User: The target is ferrous iron transport protein A from Clostridiaceae: MLLSKAKLGETFIIEKVEGKEKIKKFLFSLGCFEGQQVTLISKLAGNYVINVKDSRYAIDEGMAKCITLKG

The starting minibinder is: GKITIEPSEDNEGPVPESIIKKVVERVEKVKDELPKGEVPPFAFYQETEGEEAIVTFFVRVEEKGNTIILDLDVDREKKEKHQ

Structure prediction before any mutation:
């Protein structure tokens, strides 16, 4: 299930991160990798506010589409 | 309100106008929905003429004047070609 389809406020486990190499490297630096917990906090006009490793980031749609969640 | 861009001291040279324009455009879309208190940093990917960038910016709102300050960090690199 793509992160963009996740229910707001629920915590999921990242299944995989795929896409452009520069996007992947950035997401990895935030802690967005296979097995990591992530919560979709809210959506702001095409930006996805996520919480990972106790930090929040508003990522764009293109980055959000790189994250696949288990479930 | 007024939007002011303040590039991070770690930026490599001046920020391209195309990136600044995109940042302002994105902030204009969400400025009325920004949460009070802690605003998370924003990040987006941009690809232009043989370069790609991760743009990260922090949003701060001054108590007076309804001024939005954007602390901008741009990580640019030239794209590698497959051929």
């Amino acid at each position: 299930m793509l992160l963009s389809k996740a229910k707001l406020g629920e915590t999921f486990i990242i299944e995989k991160v795929e896409g452009k190499e520069k996007i992947k490297k950035f997401l990895f630096s935030l802690g967005c990798f296979e097995g990591q917990q992530v919560t979709l906090i809210s959506k702001l006009a095409g930006n996805y506010v996520i919480n990972v490793k106790d930090s929040r980031y508003a990522i764009d749609e293109g980055m959000a589409k790189c994250i696949t969640l288990k479930g | 309100g007024k939007i002011t861009i303040e590039p991070s001291e770690d930026n490599e040279g001046p920020v391209p106008e195309s990136i600044i324009k995109k940042v302002v455009e994105r902030v204009e879309k969400v400025k009325d929905e920004l949460p009070k208190g802690e605003v998370p940093p924003f990040a987006f990917y941009q690809e232009t003429e043989g370069e790609e960038a991760i743009v990260t910016f922090f949003v701060r709102v001054e108590e007076k004047g309804n001024t939005i300050i954007l602390d901008l960090d741009v990580d640019r690199e030239k794209k590698e070609k497959h051929q």

Model: The complexes are computed models, and every binding outcome is a prediction drawn from them, not a measurement.

User: What does A43L/F44Y/E47P/E77H do to the binder?

Model: Binder Ala43 sits against target Phe26, Tyr57 and Met63, with backbone hydrogen bonds to Ala58 and Asp60. Binder Phe44 touches target Asp60, while Glu47 and Glu77 form salt bridges with target Lys20 and Lys22, respectively. The variant is predicted to bind far more weakly, with no reliable bound arrangement. Losing both acids may contribute, and proline may distort the binder's second strand, which pairs with the target.

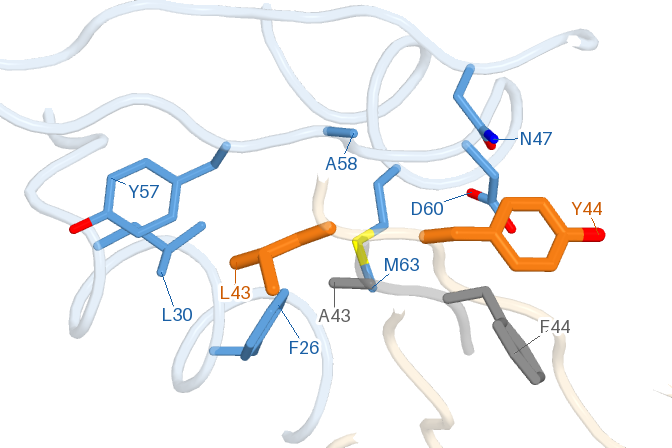
A43L/F44Y near target Phe26, Tyr57 and Asp60, with old side chains gray, new ones orange and target residues blue. Dashes in these pictures mark polar contacts in a single prediction; some don't hold up in repeat predictions, and the text doesn't count them.

User: What about P40W/A53V?

Model: Binder Pro40, on the second strand, meets target Val49, Arg56 and Tyr57; Ala53, on the third, grazes target Lys22. The pair is predicted to strengthen binding, and this becomes the working design. Trp40 keeps target Val49 and Arg56, and Val53 remains peripheral. Binder Glu33 gains contact with target Leu44, while losses include binder Arg26's salt bridge to target Asp60. The broad indole may cover the target's strands better, though neither substitution is tested alone.

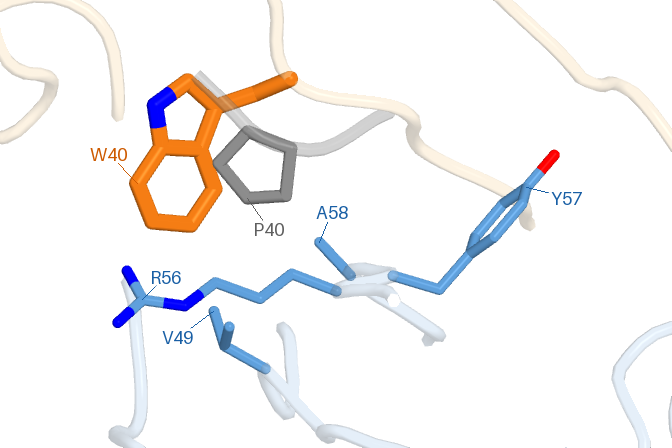
P40W beside target Val49, Arg56 and Tyr57.

User: How does E33L/P41V/Y45F/T67V fare?

Model: Binder Glu33 touches target Leu44. Pro41 meets target Arg56 and Tyr57 and pairs with the Ala58 backbone. Tyr45 lies against target Lys20, Ile23 and Met63, its backbone bonded to Asp60, while Thr67 has no lasting contact. The predicted effect is strongly negative. The complex is too uncertain for its contacts to identify a cause.

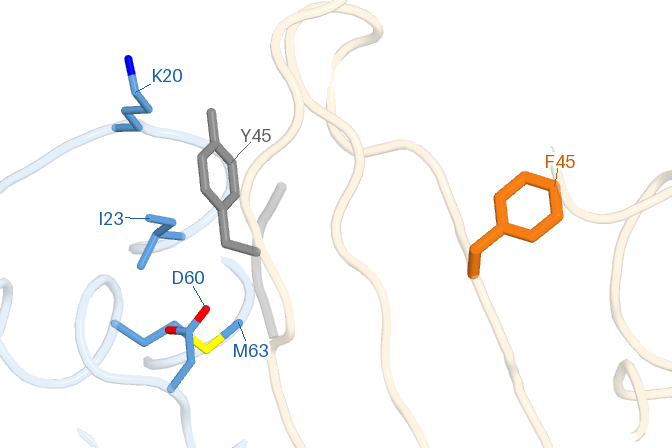
Y45F overlaid on the earlier pose, near target Lys20, Ile23 and Met63.

User: And E33K/I68L?

Model: Glu33, on the binder's helix, rests on target Leu44, and Ile68, on its fourth strand, is off the interface. This variant is expected to be a stronger binder, so both substitutions join the working design. Lys33 still touches target Leu44 and Leu68 makes no steady contact, leaving the gain unexplained by contacts.

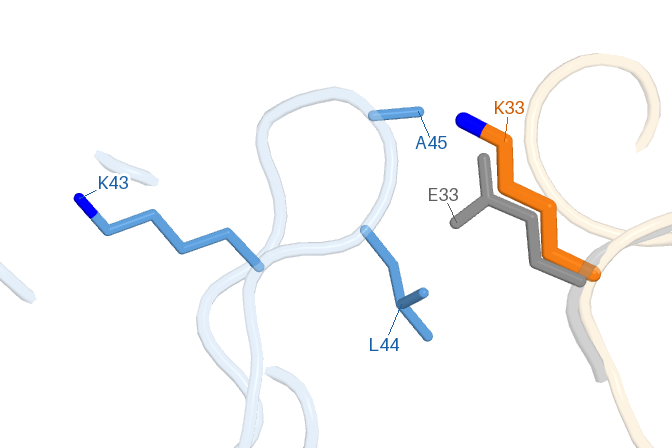
E33K beside target Lys43, Leu44 and Ala45.

User: What happens with K29V/P41K/Y45W/E47Y?

Model: Binder Lys29 brushes target Ala45, and Pro41 meets target Tyr57 and Ala58. Tyr45 contacts target Lys20, Ile23 and Asp60, and Glu47 pairs with that same lysine. The set is predicted to weaken binding greatly, leaving no dependable pose. Two large rings may crowd the area around target Lys20 while depriving it of an acidic partner.

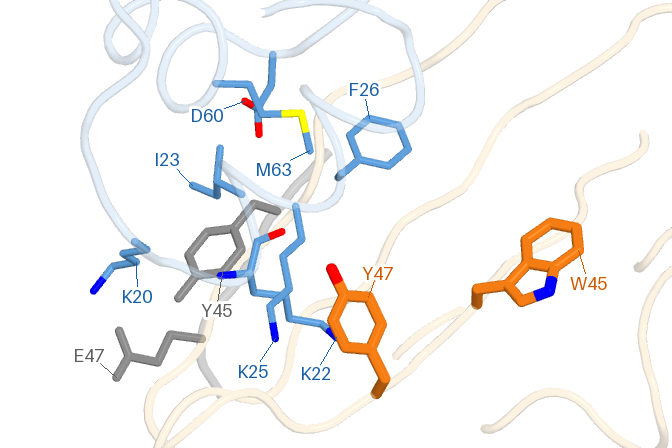
Y45W/E47Y overlaid on the earlier pose, near target Lys20, Lys22 and Ile23.

User: What does A43G/F44W do?

Model: Binder Ala43 faces target Phe26, Tyr57 and Met63 from the paired strand, and Phe44 leans on target Asp60. The variant is expected to be a much weaker binder, and its placement is unresolved. Glycine removes a nonpolar contact and may loosen the strand, while tryptophan may fit poorly next door.

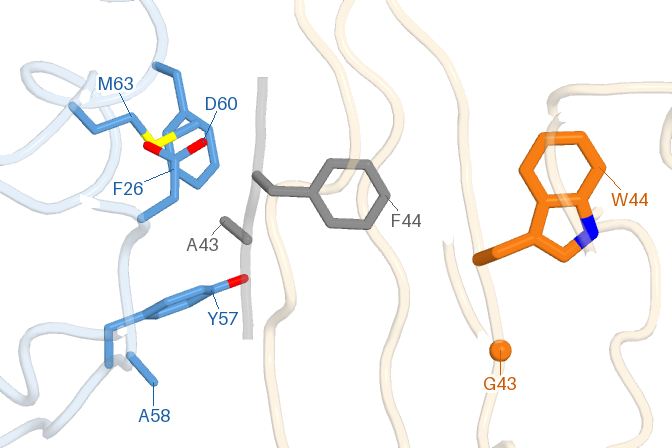
A43G/F44W overlaid on the earlier pose, near target Phe26, Tyr57 and Asp60.

User: How about F42Y/F44S?

Model: Binder Phe42 covers target Asn47 and Ala58, and Phe44 contacts target Asp60. The predicted effect is heavily negative, without a trustworthy complex. Tyrosine's hydroxyl could be costly to bury, and serine gives up most of a ring's surface; either might be responsible.

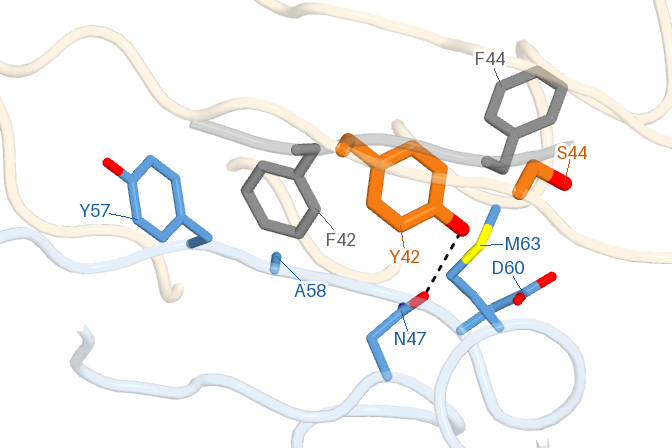
F42Y/F44S with target Asn47, Ala58 and Asp60.

User: And K33F/A43W/Y45Q/R76S?

Model: Binder Lys33 touches target Leu44, Ala43 faces the patch around target Phe26, Tyr45 lies along target Lys20 and Ile23, and Arg76 skims target Lys22. This variant is predicted to bind much more weakly, and no clear pose emerges. Tryptophan may be too bulky to let the backbones pair, and glutamine offers less nonpolar surface than the ring it replaces.

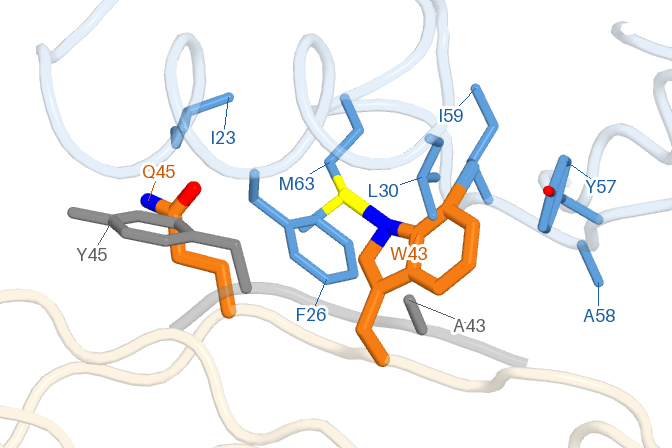
A43W/Y45Q among target Ile23, Phe26, Tyr57 and Met63.

User: What comes of K33E/F44T?

Model: Binder Lys33 and Phe44 rest against target Leu44 and Asp60, respectively. The pair is predicted to weaken binding sharply. Glu33 retains its neighbor, and Thr44 both touches target Asp60 and hydrogen-bonds to it. A new hydrogen bond competes with water and may not repay the loss of a ring, although undoing E33K could also matter.

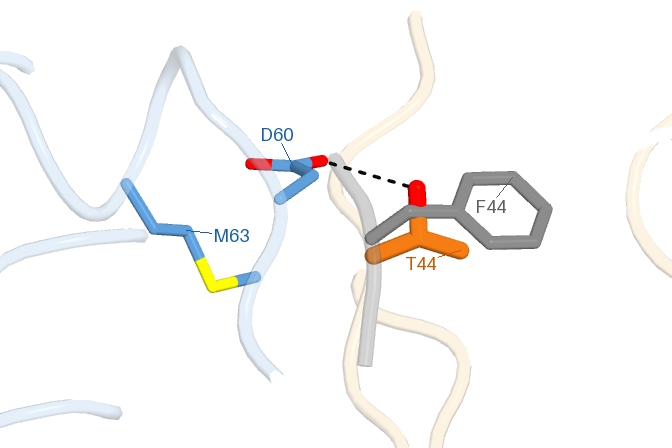
F44T next to target Asp60 and Met63.

User: What about F42Y/E52A/D75R/E77K?

Model: Binder Phe42 meets target Asn47 and Ala58, Glu52 lightly contacts target Lys20 and Lys22, and both Asp75 and Glu77 form salt bridges with target Lys22. The variant is expected to be a far weaker binder, with no settled position on the target. Positive charges replacing those two acids probably repel the lysine, and the other substitutions may add to the cost.

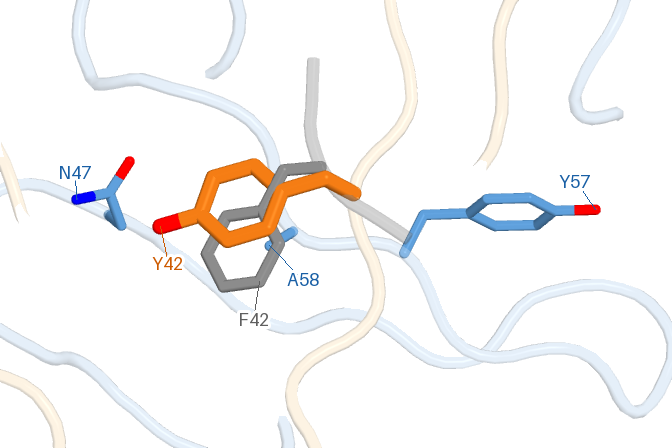
F42Y near target Asn47, Tyr57 and Ala58.

User: How does F42Y/F44Y compare?

Model: Binder Phe42 lies on target Asn47 and Ala58, and Phe44 on target Asp60. The predicted effect is strongly negative, and the bound geometry is uncertain. Only hydroxyl groups are added, suggesting that at least one site lacks room or a suitable partner for a polar ring tip.

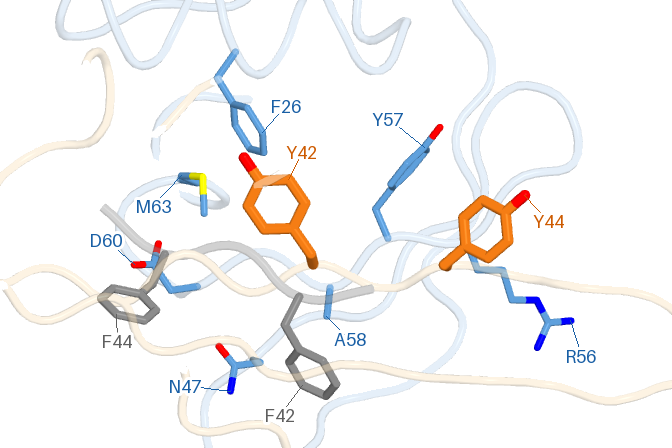
F42Y/F44Y beside target Asn47, Ala58 and Asp60.

User: And E38Y/T56S?

Model: Glu38, in a binder loop, forms a salt bridge with target Arg56, while Thr56, on the third strand, touches target Phe26. The variant is predicted to bind far more weakly and cannot be placed reliably. Losing the charge pair may hurt, as may losing threonine's methyl group and its preference for strands.

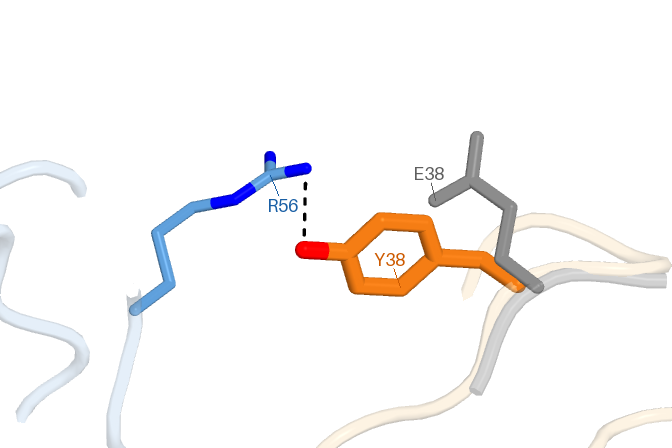
E38Y beside target Arg56.

User: What does E52Q/I54E/T56I/R76D do?

Model: Binder Ile54 nestles against target Lys22, Phe26 and Met63, and Thr56 shares that phenylalanine. Binder Glu52 and Arg76 only graze the region around target Lys22. These substitutions are predicted to weaken binding severely, with no convincing pose. A plausible cause is the cost of burying Glu54's charge against nonpolar side chains, though it is not isolated.

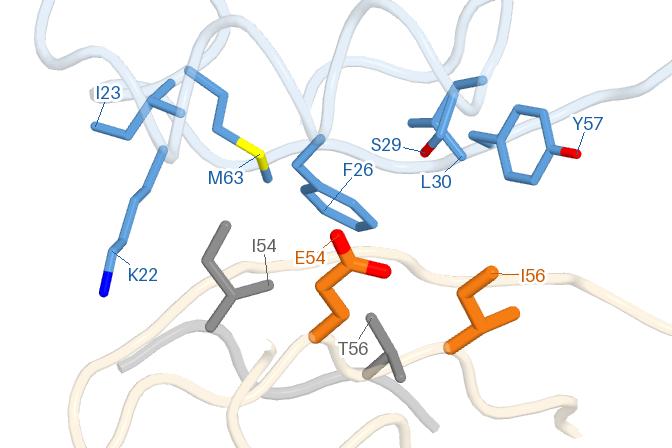
I54E/T56I near target Lys22, Phe26 and Met63.

User: How about K33L/P41R/Q46D/E62D?

Model: Binder Lys33 touches target Leu44, and Pro41 touches target Tyr57 while bonding to the Ala58 backbone. Binder Gln46 and Glu62 have no persistent contacts. Predicted binding is about unchanged, and the working design stays as it is. Leu33 and Arg41 preserve the old contacts. Binder Trp40 and Phe42 now reach target Leu44, though Trp40 leaves target Arg56. Position 41 may tolerate such a different side chain because its hydrogen bond uses the backbone.

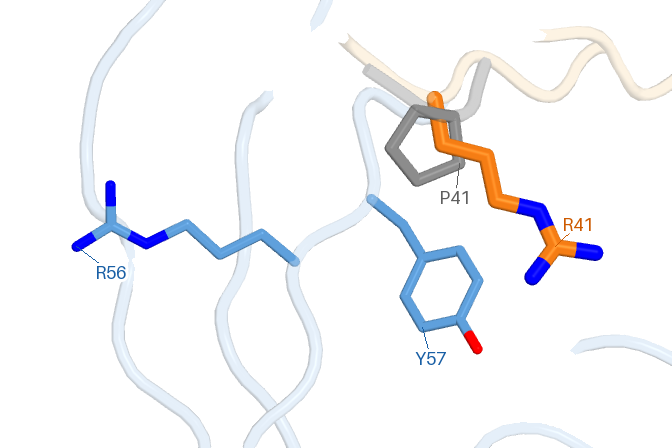
P41R alongside target Arg56 and Tyr57.

User: What happens with K33E/W40P/F42Q/A43S?

Model: Binder Lys33 meets target Leu44, Trp40 covers target Val49 and Arg56, Phe42 covers target Asn47 and Ala58, and Ala43 faces target Phe26, Tyr57 and Met63. The variant is expected to be a much weaker binder. Gln42 hydrogen-bonds to target Asn47 and Pro40 regains target Tyr57, but Glu33 hardly reaches the target. Ser43 keeps the backbone bonds while losing target Tyr57 and Met63. Strand pairing seems insufficient without nonpolar packing around it.

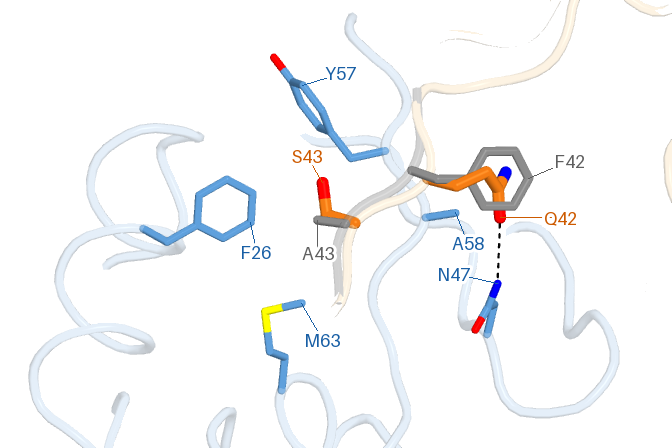
F42Q/A43S with target Phe26, Asn47 and Tyr57.

User: And V30I/K33Y?

Model: Val30 and Lys33, both on the binder's helix, contact target Leu44. The predicted effect is strongly negative. Tyr33 holds that contact, but Ile30 only brushes target Leu44, Ala45 and Asn47. Larger side chains may seat the helix less well, though the modest contact changes do not explain so large a drop.

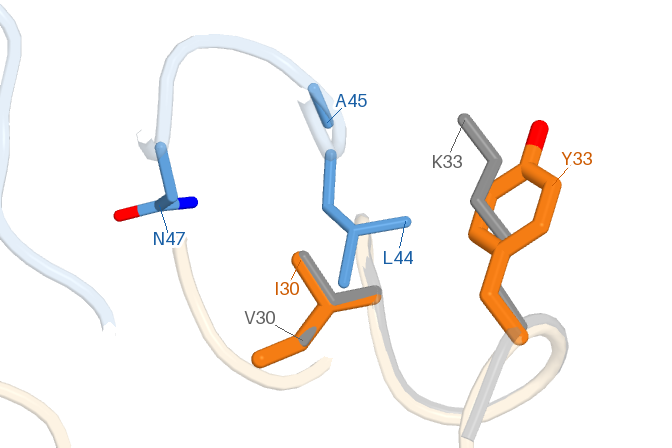
V30I/K33Y near target Leu44, Ala45 and Asn47.

User: What about P7E/P41V/A43I/Y45F?

Model: Binder Pro7, on the first strand, is off the interface. Pro41 meets target Tyr57 and Ala58, Ala43 faces target Phe26, Tyr57 and Met63, and Tyr45 lies along target Lys20 and Ile23. The variant is predicted to bind more tightly and becomes the working design.

Ile43 keeps alanine's contacts and also reaches target Ile59. Val41 loses target Tyr57 but retains its backbone bond, Phe45 preserves tyrosine's contacts, and Glu7 makes no steady contact. Binder Glu52 gains a salt bridge with target Lys20, while binder Thr56 leaves target Phe26. Isoleucine may fill the nonpolar patch better, and both it and valine suit strands, but no substitution can take sole credit. P41V and Y45F also appear in a variant predicted to be much weaker, so accompanying substitutions matter.

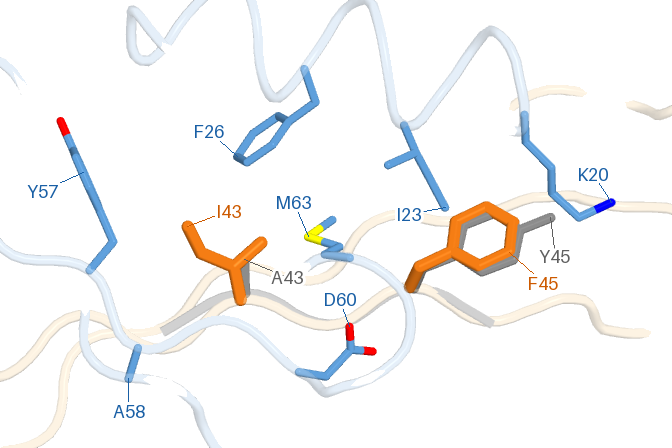
A43I/Y45F among target Lys20, Ile23, Phe26 and Met63.

User: Which design is best overall?

Model: The one carrying P7E/E33K/P40W/P41V/A43I/Y45F/A53V/I68L, which is predicted to bind far more tightly than the start and has a confidently modeled interface: GKITIEESEDNEGPVPESIIKKVVERVEKVKDKLPKGEVWVFIFFQETEGEEVIVTFFVRVEEKGNTLILDLDVDREKKEKHQ

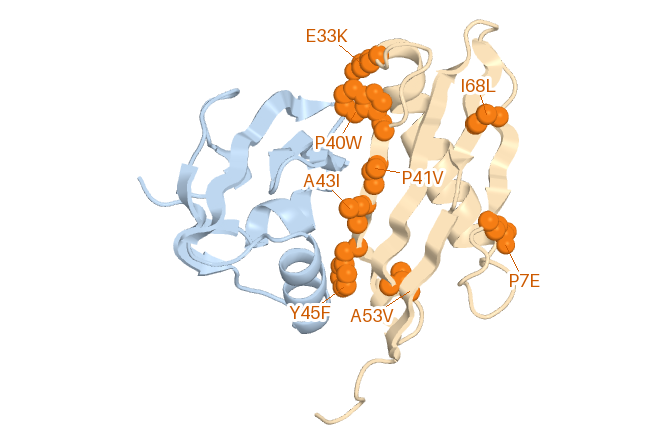
The whole final complex, with the target pale blue, the binder pale orange and side chains that differ from the start as orange spheres.

User: What does this target want from a binder?

Model: The predictions favor a strand whose backbone, at binder positions 41, 43 and 45, hydrogen-bonds to target Ala58 and Asp60, surrounded by nonpolar packing. Position 41 appears permissive. At 43, the best design uses isoleucine against target Phe26, Tyr57, Ile59 and Met63, with binder Ile54 sharing that patch. Aromatic rings line the strand: Trp40 over target Leu44, Val49 and Arg56, Phe42 over target Asn47 and Ala58, Phe44 against target Asp60, and phenylalanine or tyrosine at 45 along target Lys20 and Ile23.

Around this core, they favor binder Val30 and Lys33 against target Leu44, acids at 47 and 52 for target Lys20, and acids at 75 and 77 for target Lys22.

They disfavor variants that replace Phe42 or Phe44, put glycine, serine, leucine or tryptophan at 43, charge position 54, enlarge both helix contacts, or remove salt-bridging acids, including binder Glu38. Because substitutions come in groups, each of these preferences is an inference.